Antibody Fv designs against a bacterial lipocalin-like domain-containing protein

Target sequence (residues cited without a prefix): MERNPFLGIWRITEMEQWDPDFINVEEQGYFKFGKGDQGIFQFGYVHGDMDYEIETVEGKPRLEFSFIGNDETDEINGRGWARIEDDGKMFGKLAFHWGERSWFRAKKKVKRIRRKK

Starting Fv (heavy chain H: and light chain L:, each numbered sequentially): VH: DVQLQESGPSLVKPSQTLSLTCSVTGDSVTSRSWSWIRKFPGNRLEYMGYVLKSGKTHYNPSLKSRISITRDTSKNQYYLDLNSVTTEDTATYYCANKNLNYWGQGTLVTVSA VL: DIVLTQSPATLSVTPGNSVSLSCRASQSVRNWLHWYQQKSHESPRLLIKFASTLASGIPSRFSGSGSGTDFTLSINSVETEDFGMYFCQQDLEFPGTFGGGTKLEIK

This is the structural model for those sequences.
């Protein structure tokens, strides 16, 4: 059984191109990596659906993804990558097709002890 | 439609600060992210650093604290300051946008005693 | 830093013939690789972004291929205006490093 260290929800803490007020304008920005090599992300008004794979680069996992989605009513697509740093935080970069390129940092959401309804 | 033009001295003495200006036309200096690139004798290119639309900067670690990139919105210009130059800083300097779609003409700067 | 190695250093070609230029990365950059052309006395010009996407205004005789560590720029039926330097650049992580270039010259 291979472990996927990216599984789960990662709160976006910082992006190169956008400030926190914009990142979290609709809701707290995040990346979510699910089983089946699929995920979603959301920041600002951007909603993306990811197709991803994990490769080994110099002995460490690096997640590679492509995405399609919307920025408000505009259709968008692009690509990105992510790695998990020694401190357990995620660092990566995304690029919109013919658009902006930005690094991002994210922090894994802590599982709440009281998550019953 | 975006045009970039470098200006500044063509000769700088060792230990001085190399200061260059990039004049931007066809767009506001605050509407894009801008960069400085240099090409050494022998055709080696180096990405020096960039300034974002927000004003935040990112610098090549090889230049550490020697580099500063700033903007002046009233003049629609951005600037390179490279401190404590040596003859190894002799190069053609280009201004460009961050993604390198638009380039200036380049200006040769020679560092010589 | 990610090192990019371009080969050959110089490539001589008769106009009308086709050529391929190589760029190899020291580690995988997946498709975060761009190609630039620089003619004598001109600034660099973006040709190909993300390994294979033709930049705006670039003739269709240019194409790019590859992923990971091995990349190729192809020029089908070289024209006299194509002679000059060609550089690859990785954009996976800053600083975006460049290859050493290939000079394309008339045979």
């Amino acid at each position: 059984m291979e472990r996927n260290p990216f599984l789960g929800i990662w709160r976006i803490t910082e992006m190169e191109q956008w400030d926190p007020d914009f990142i979290n304008v609709e809701e707290q920005g995040y990346f979510k990596f699910g089983k089946g090599d699929q995920g979603i992300f959301q920041f600002g008004y951007v909603h993306g659906d990811m197709d991803y794979e994990i490769e080994t680069v110099e002995g460490k996992p690096r997640l590679e993804f492509s995405f399609i989605g919307n920025d408000e009513t505009d259709e968008i697509n692009g690509r990105g990558w992510a790695r998990i740093e020694d401190d357990g935080k995620m660092f990566g970069k995304l690029a919109f097709h013919w658009g902006e390129r930005s690094w991002f940092r994210a922090k894994k959401k802590v599982k709440r002890i009281r998550r019953k309804k | 439609d975006v045009q970039l033009q470098e200006s500044g001295p063509s000769l700088v003495k060792p230990s001085q600060t190399l200061s260059l200006t990039c004049s931007v036309t066809g767009d506001s200096v605050t509407s894009r992210s801008w960069s400085w690139i240099r090409k050494f004798p022998g055709n080696r290119l180096e990405y020096m650093g960039y300034v974002l639309k927000s004003g935040k900067t990112h610098y090549n670690p090889s230049l550490k604290s020697r580099i500063s990139i700033t903007r002046d919105t009233s003049k629609n210009q951005y600037y390179l300051d490279l401190n404590s130059v040596t003859t190894e800083d002799t190069a053609t300097y280009y201004c460009a946008n961050k993604n390198l779609n638009y380039w200036g003409q380049g200006t040769l700067v020679t560092v010589s005693a | 830093d990610i090192v990019l190695t371009q080969s050959p250093a110089t490539l001589s070609v008769t106009p009308g013939n086709s050529v391929s230029l190589s760029c190899r990365a020291s580690q995988s950059v997946r498709n975060w690789l761009h190609w630039y052309q620089q003619k004598s006395h001109e600034s660099p010009r973006l040709l190909i972004k993300f390994a294979s996407t033709l930049a705006s205004g670039i003739p269709s005789r240019f194409s790019g291929s590859g992923s990971g560590t091995d990349f190729t720029l192809s020029i089908n039926s070289v024209e006299t205006e194509d002679f000059g330097m060609y550089f690859c650049q990785q954009d996976l992580e800053f600083p975006g490093t460049f290859g050493g270039g290939t000079k394309l010259e008339i045979k």

All structures and binding effects described here were predicted by computation, and none was measured.

Design 1. L:R30K in CDR-L1 was paired with L:T53N in CDR-L2. L:R30 formed a salt bridge with the target's E53 and packed against E64, while L:T53 only grazed W98. The pair was predicted to bind the target better and became the baseline. The lysine kept both of the arginine's interactions, and the asparagine lay in light contact with R79 and H97. Such similar contacts did not explain the gain, and neither mutation could be credited alone.

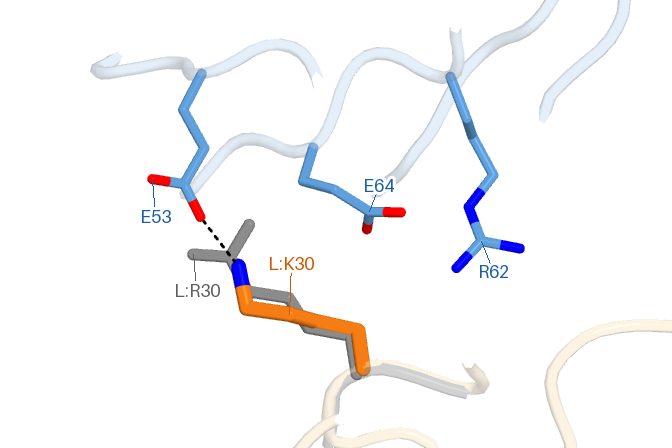
L:R30K is shown with the old side chain in gray, the new one in orange, and target residues E53, R62 and E64 in blue. These views use one predicted model apiece and draw its polar contacts as dashes; only those that persist from model to model count as bonds in the text.

Design 2. L:D91G removed a CDR-L3 carboxylate that formed salt bridges with K93 and R101, at a position whose backbone also hydrogen-bonded to K93. This variant was predicted to bind far more loosely, and the baseline stood. The Fv adopted a different pose, with the glycine backbone bonded to H97. An acid between two basic target residues probably helped fix the original orientation.

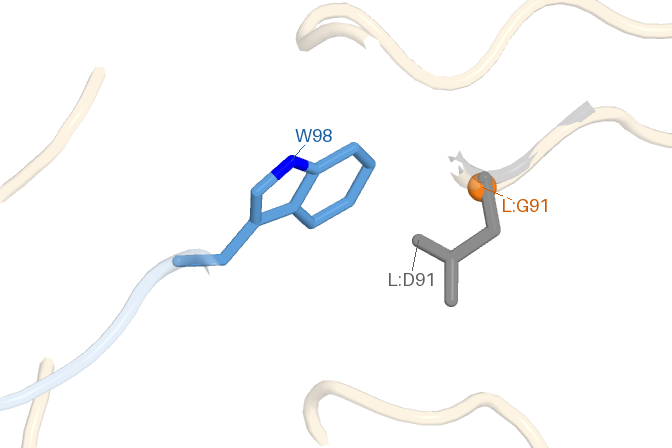
L:D91G is shown near target W98, with the baseline overlaid on the variant's pose.

Design 3. H:L52Q put a polar amide in place of a CDR-H2 leucine that packed against E16. As a result, predicted affinity decreased, and the mutation was dropped. The glutamine still rested on E16, but H:K53 traded its salt bridge with E100 for a hydrogen bond to the Q17 backbone. H:K98 gained packing against E16 while coming close to the like-charged K93. The cost may have come from these shifts in the neighboring lysines.

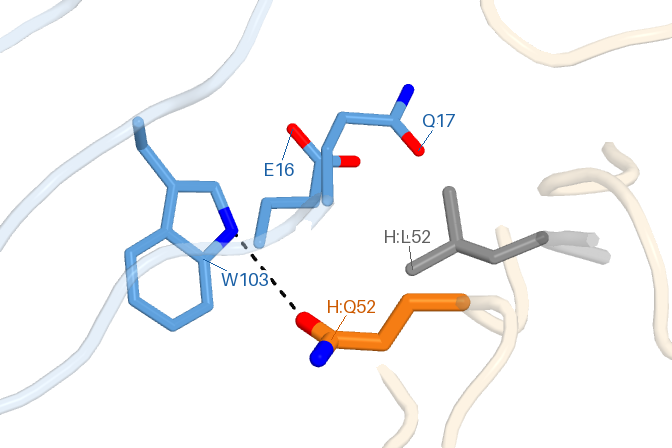
H:L52Q is shown with target E16, Q17 and W103.

Design 4. H:Y50F and H:H58Y were both in CDR-H2. H:Y50 hydrogen-bonded to E16 and packed against it, whereas H:H58 only brushed E16 and W103. After these mutations, the Fv was expected to bind far more loosely, and both were discarded. No reliable pose emerged, so there were no new contacts to inspect. Loss of the tyrosine hydroxyl was a plausible cause, but the larger ring at H:58 could also have interfered.

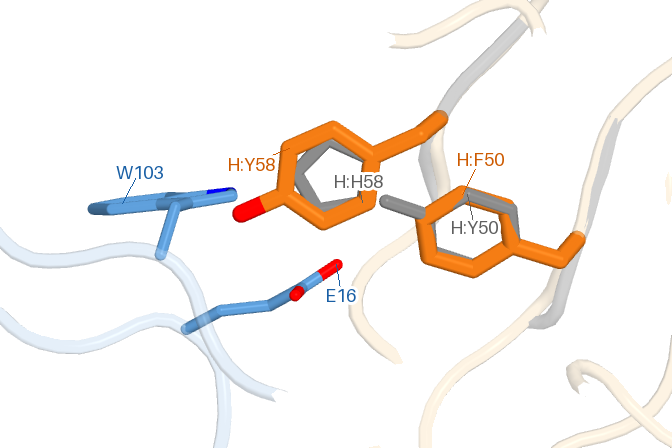
H:H58Y and H:Y50F are shown by target E16 and W103, with the variant overlaid on the baseline's pose.

Design 5. L:S56Y in CDR-L2 came with L:L92S in CDR-L3. L:S56 had marginal contact with W98, while L:L92 packed against R62 and W81 and bonded to W81 through its backbone. The prediction was much worse binding, so the baseline was unchanged. The model could not place this variant on the target with confidence. Serine would cover little of the W81 ring, although that effect could not be separated from adding a bulky tyrosine.

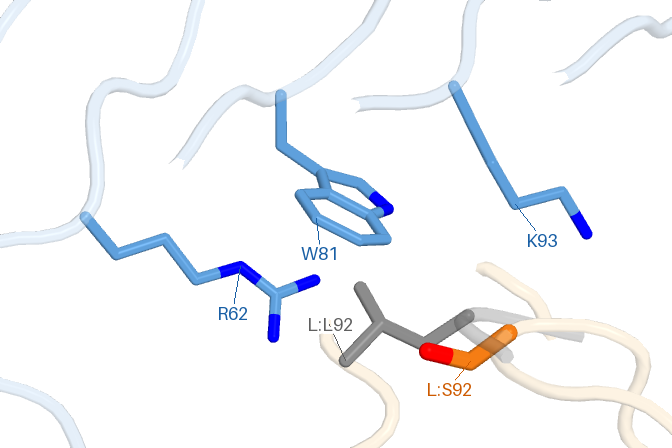
L:L92S is shown with target R62, W81 and K93.

Design 6. L:S28E replaced a CDR-L1 serine whose side chain hydrogen-bonded to E55 and R62 and whose backbone also bonded to R62. Modelled binding was far looser than the baseline's, and the serine stayed. The glutamate kept the backbone bond and packed against V57, but it lost the side-chain bonds and sat near the like-charged E55. L:Q27 also lost its hydrogen bond to E58. The site probably suited a small hydroxyl, with charge repulsion adding to a poor fit.

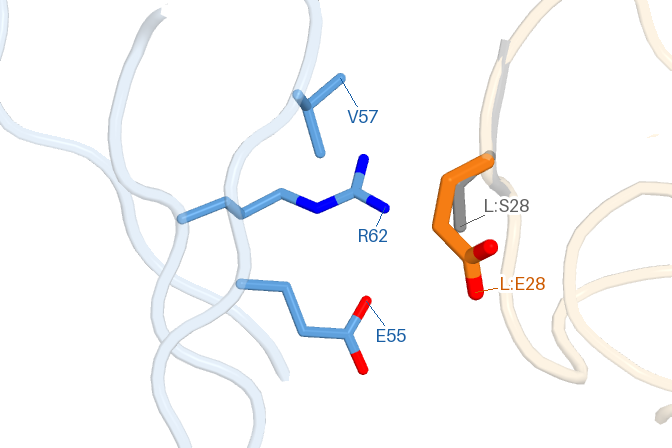
L:S28E is shown with target E55, V57 and R62.

Design 7. L:W32F reduced the size of a CDR-L1 ring that lay across R79, G80, W81, K93, L94 and A95. Computed affinity decreased, and the tryptophan was retained. The pose changed, leaving the phenylalanine against H97. The indole seemed to fill a broad patch on the target's strands, opened up by the small G80 and A95, that a single ring could not cover.

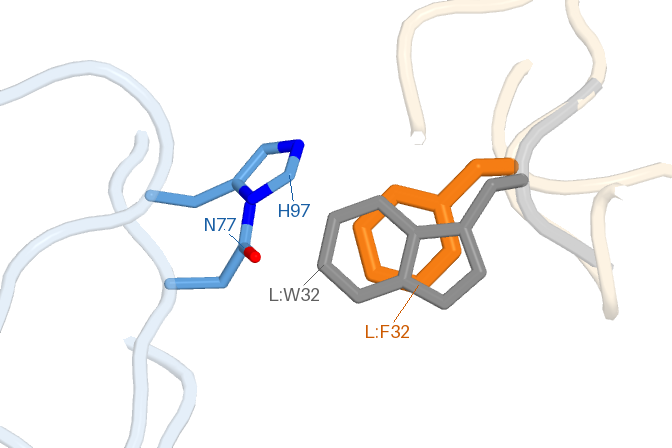
L:W32F is shown near target N77 and H97, with the baseline overlaid on the variant's pose.

Design 8. L:K49E reversed the charge of a framework residue next to CDR-L2, where the lysine packed against W98. After this mutation, the Fv was expected to bind far more tightly, and it became the baseline. The glutamate preserved the W98 packing and added a salt bridge with R101. It probably helped by replacing a positive charge near that arginine with a complementary one, joining L:D91 as a second acidic partner.

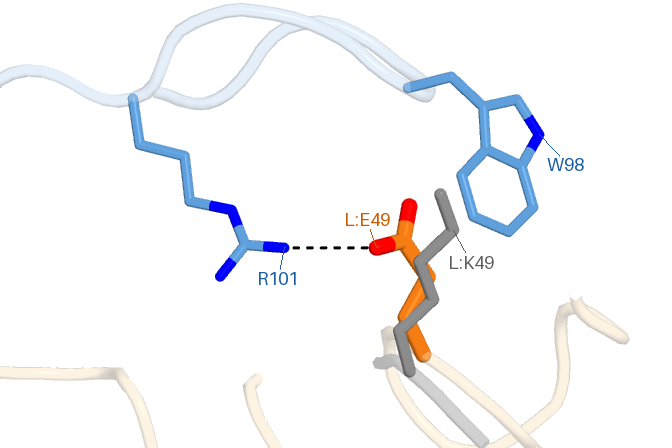
L:K49E is shown with target W98 and R101.

Design 9. H:K53Y in CDR-H2 was combined with L:E93D in CDR-L3. H:K53 formed a salt bridge with E100, and L:E93 formed one with R83 while packing against W81. The combination was predicted to bind much worse and was set aside. The tyrosine packed against Q17 and bonded to its backbone. The aspartate kept both of the glutamate's contacts, though neighboring L:L92 lost touch with R62. Giving up the E100 salt bridge may have mattered, as in design 3, but the shorter acid could have contributed.

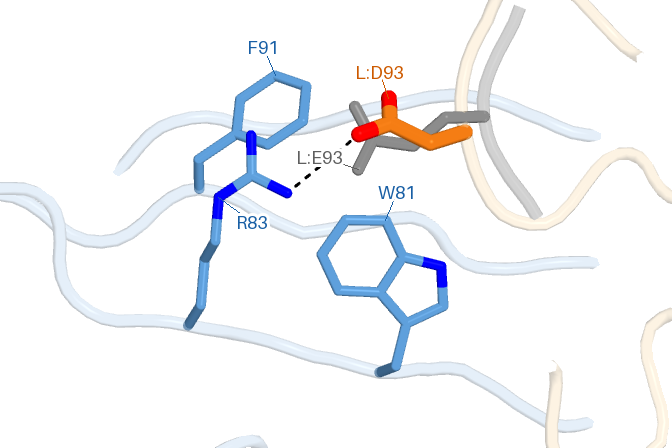
L:E93D is shown with target W81, R83 and F91.

Design 10. L:H34D put an acid in place of a CDR-L1 histidine that hydrogen-bonded to R101. Predicted binding was far looser, and the baseline stood. The aspartate did form a salt bridge with R101, but L:F50 lost its packing against A95. With L:E49 and L:D91 already at that arginine, a third carboxylate may have crowded the site with negative charge. The histidine ring may also have supported the nearby aromatic packing.

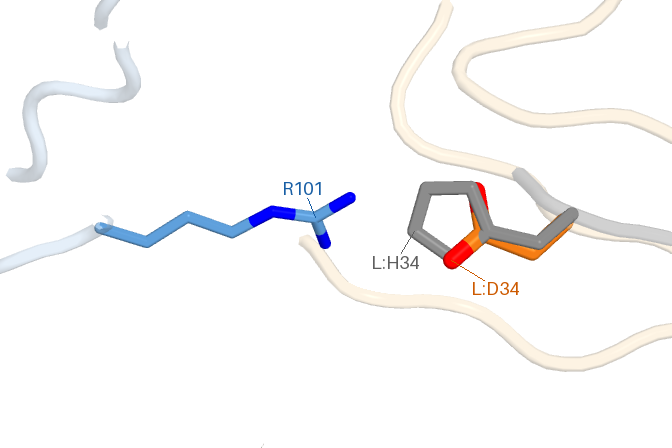
L:H34D is shown with target R101.

Design 11. L:H34V was paired with L:L54R in CDR-L2. L:H34 supplied its hydrogen bond to R101, and L:L54 only skimmed W98. Modelled affinity fell sharply, so neither mutation was kept. Neither new side chain made a lasting target contact. L:W32 gained a hydrogen bond to E64 but lost L94, and L:F50 came away from both A95 and R101. The A95 contact had now disappeared with two different replacements of L:H34, suggesting a supporting role for the histidine, though L:L54R could have shared the blame.

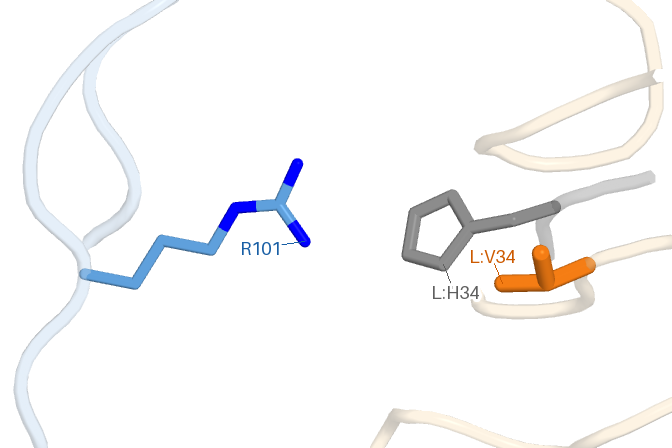
L:H34V is shown with target R101.

Design 12. L:L92F enlarged the CDR-L3 leucine that packed against R62 and W81 and made a backbone bond to W81. After the mutation, the Fv was expected to bind far more loosely, and leucine remained. The phenylalanine kept only the W81 packing. In CDR-L1, L:Q27 lost its bond to E58, and L:S28 lost its bond to E55 and its backbone bond to R62. The rigid ring probably displaced the adjacent loop from the target.

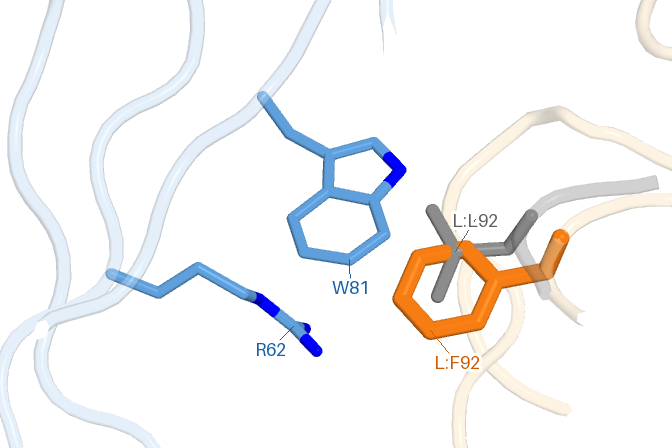
L:L92F is shown with target R62 and W81.

Design 13. L:W32Y was combined with L:E49K, a return to the starting lysine. L:W32 covered the strand patch around G80 and A95, while L:E49 packed against W98 and paired with R101. The prediction was much worse binding, and the baseline was kept. In a different pose, the tyrosine bonded to N77 and packed against H97, and the lysine lay against E75 in a salt bridge. Both mutations probably contributed, since a single ring at L:32 and lysine at L:49 had each been less favored in designs 7 and 8.

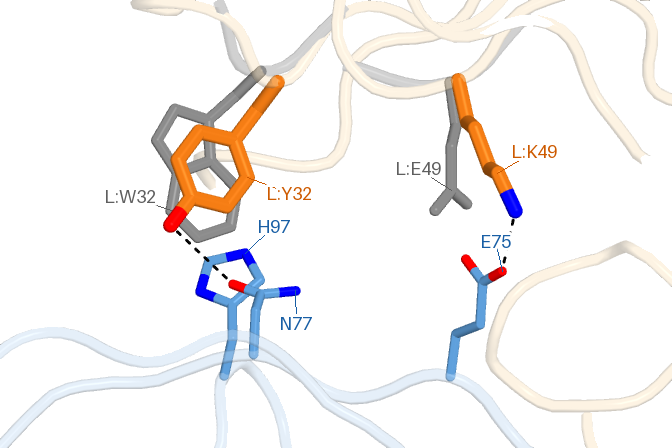
L:W32Y and L:E49K are shown near target E75, N77 and H97, with the baseline overlaid on the variant's pose.

Design 14. L:S28T and L:D91E each added one carbon to a side chain. L:S28 hydrogen-bonded to E55 and R62, and L:D91 bridged K93 and R101. Modelled binding was far looser, and the pair was dropped. The glutamate kept the aspartate's interactions and added packing against R101, but the threonine only grazed E55, V57 and R62. L:K30 gained a salt bridge with E55, while L:Q27 lost E58, L:L92 lost R62 and L:E93 lost W81. These contacts pointed toward the threonine, although this design could not separate the two mutations.

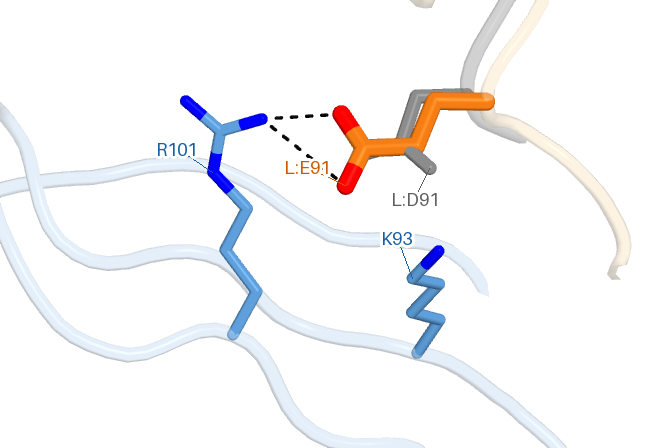
L:D91E is shown with target K93 and R101.

Design 15. L:D91H put an imidazole in place of the carboxylate paired with K93 and R101. Predicted affinity decreased greatly, and the aspartate stayed. The Fv again took another pose, with the histidine packed against W98 and its backbone bonded to H97 and W98. Glycine and histidine had both changed the pose while glutamate had preserved the salt bridges, suggesting that negative charge here held the orientation.

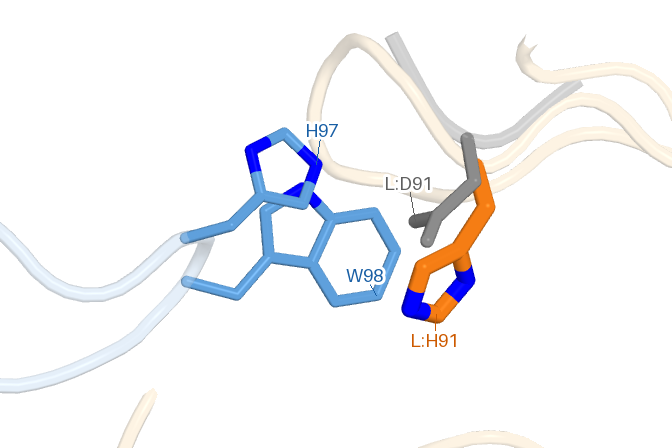
L:D91H is shown near target H97 and W98, with the baseline overlaid on the variant's pose.

Design 16. L:S28T was made alone, adding a methyl group to the serine that bonded to E55 and R62. After this mutation, binding was expected to be far looser, and the baseline stood. The threonine packed against V57 without those hydrogen bonds, while L:Q27 lost E58 and L:L92 lost R62. Even a small branch apparently disturbed the loop's fit. This mutation could therefore have accounted for design 14, leaving the effect of L:D91E unresolved.

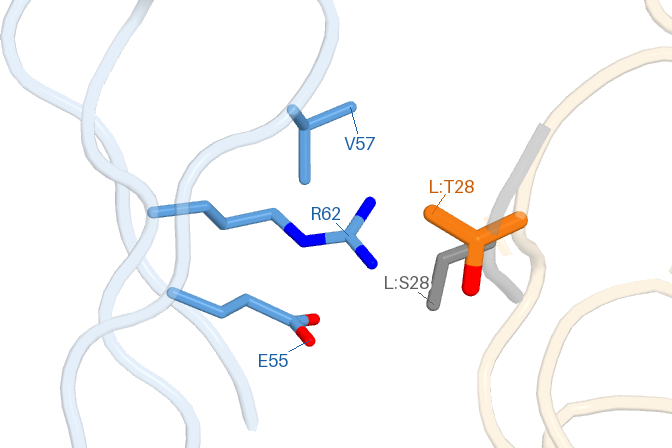
L:S28T is shown with target E55, V57 and R62.

Design 17. L:K30I put a branched hydrophobic side chain in place of the CDR-L1 lysine that formed a salt bridge with E53 and packed against E64. The variant was predicted to bind better and became the baseline. The isoleucine gave up the salt bridge and packed against R62, E64 and W81, while L:L92 lost its R62 contact. Covering the W81 ring and the aliphatic parts of the charged side chains was probably worth more than the ion pair.

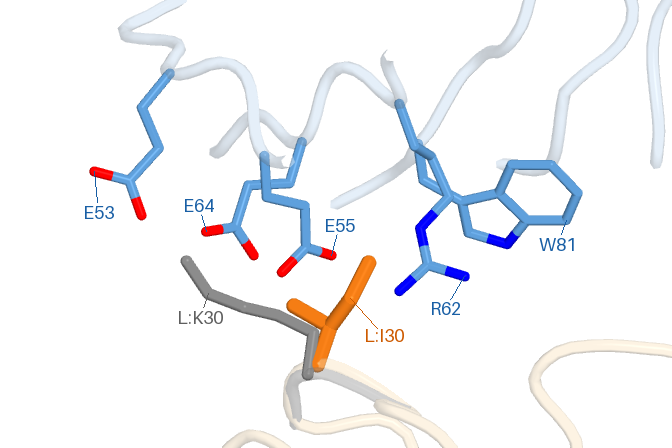
L:K30I is shown with target E53, E55, R62, E64 and W81.

Design 17 was the best overall, carrying L:R30I, L:K49E and L:T53N relative to the start. It was predicted to bind far better than the starting Fv, with a confidently modelled interface.

Final Fv: VH: DVQLQESGPSLVKPSQTLSLTCSVTGDSVTSRSWSWIRKFPGNRLEYMGYVLKSGKTHYNPSLKSRISITRDTSKNQYYLDLNSVTTEDTATYYCANKNLNYWGQGTLVTVSA VL: DIVLTQSPATLSVTPGNSVSLSCRASQSVINWLHWYQQKSHESPRLLIEFASNLASGIPSRFSGSGSGTDFTLSINSVETEDFGMYFCQQDLEFPGTFGGGTKLEIK

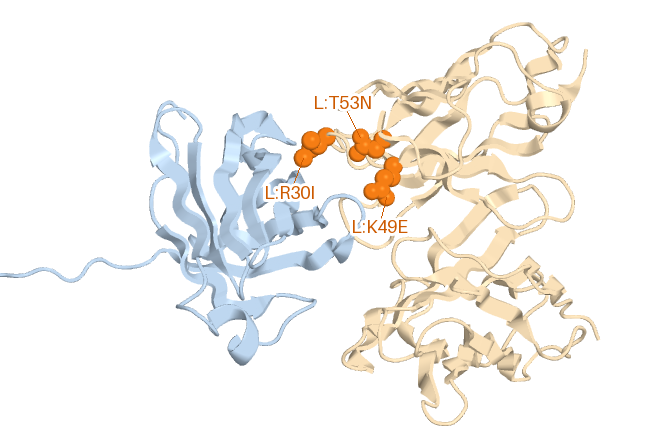
The whole final complex is shown with the target in pale blue, the binder in pale orange, and side chains that differ from the start as orange spheres.

The predictions favored an interface carried mainly by the light chain. They favored tryptophan at L:32 across the strand patch around G80 and A95, with L:F50 against R79, A95 and R101. Beside it, W81 was best covered by isoleucine at L:30 and leucine at L:92, with L:E93 reaching R83. The basic pair K93 and R101 called for an acid at L:91, and R101 also favored glutamate at L:49 and histidine at L:34. L:28 needed a small serine to hydrogen-bond to R62.

On the heavy chain, the favored designs kept H:Y50, H:L52 and H:K98 around E16, and H:K53 paired with E100. Of these, only H:L52 was changed alone, so the evidence for the others was weaker. The same caution applied to L:N53, which packed against H97 in the final model but was never tested separately.

The predictions argued against single rings at L:32, uncharged residues at L:91, lysine at L:49, enlargement of L:28 or L:92, and a third acid beside R101 at L:34. A new salt bridge was favored where it preserved the surrounding packing, and giving one up was favored where broader packing took its place.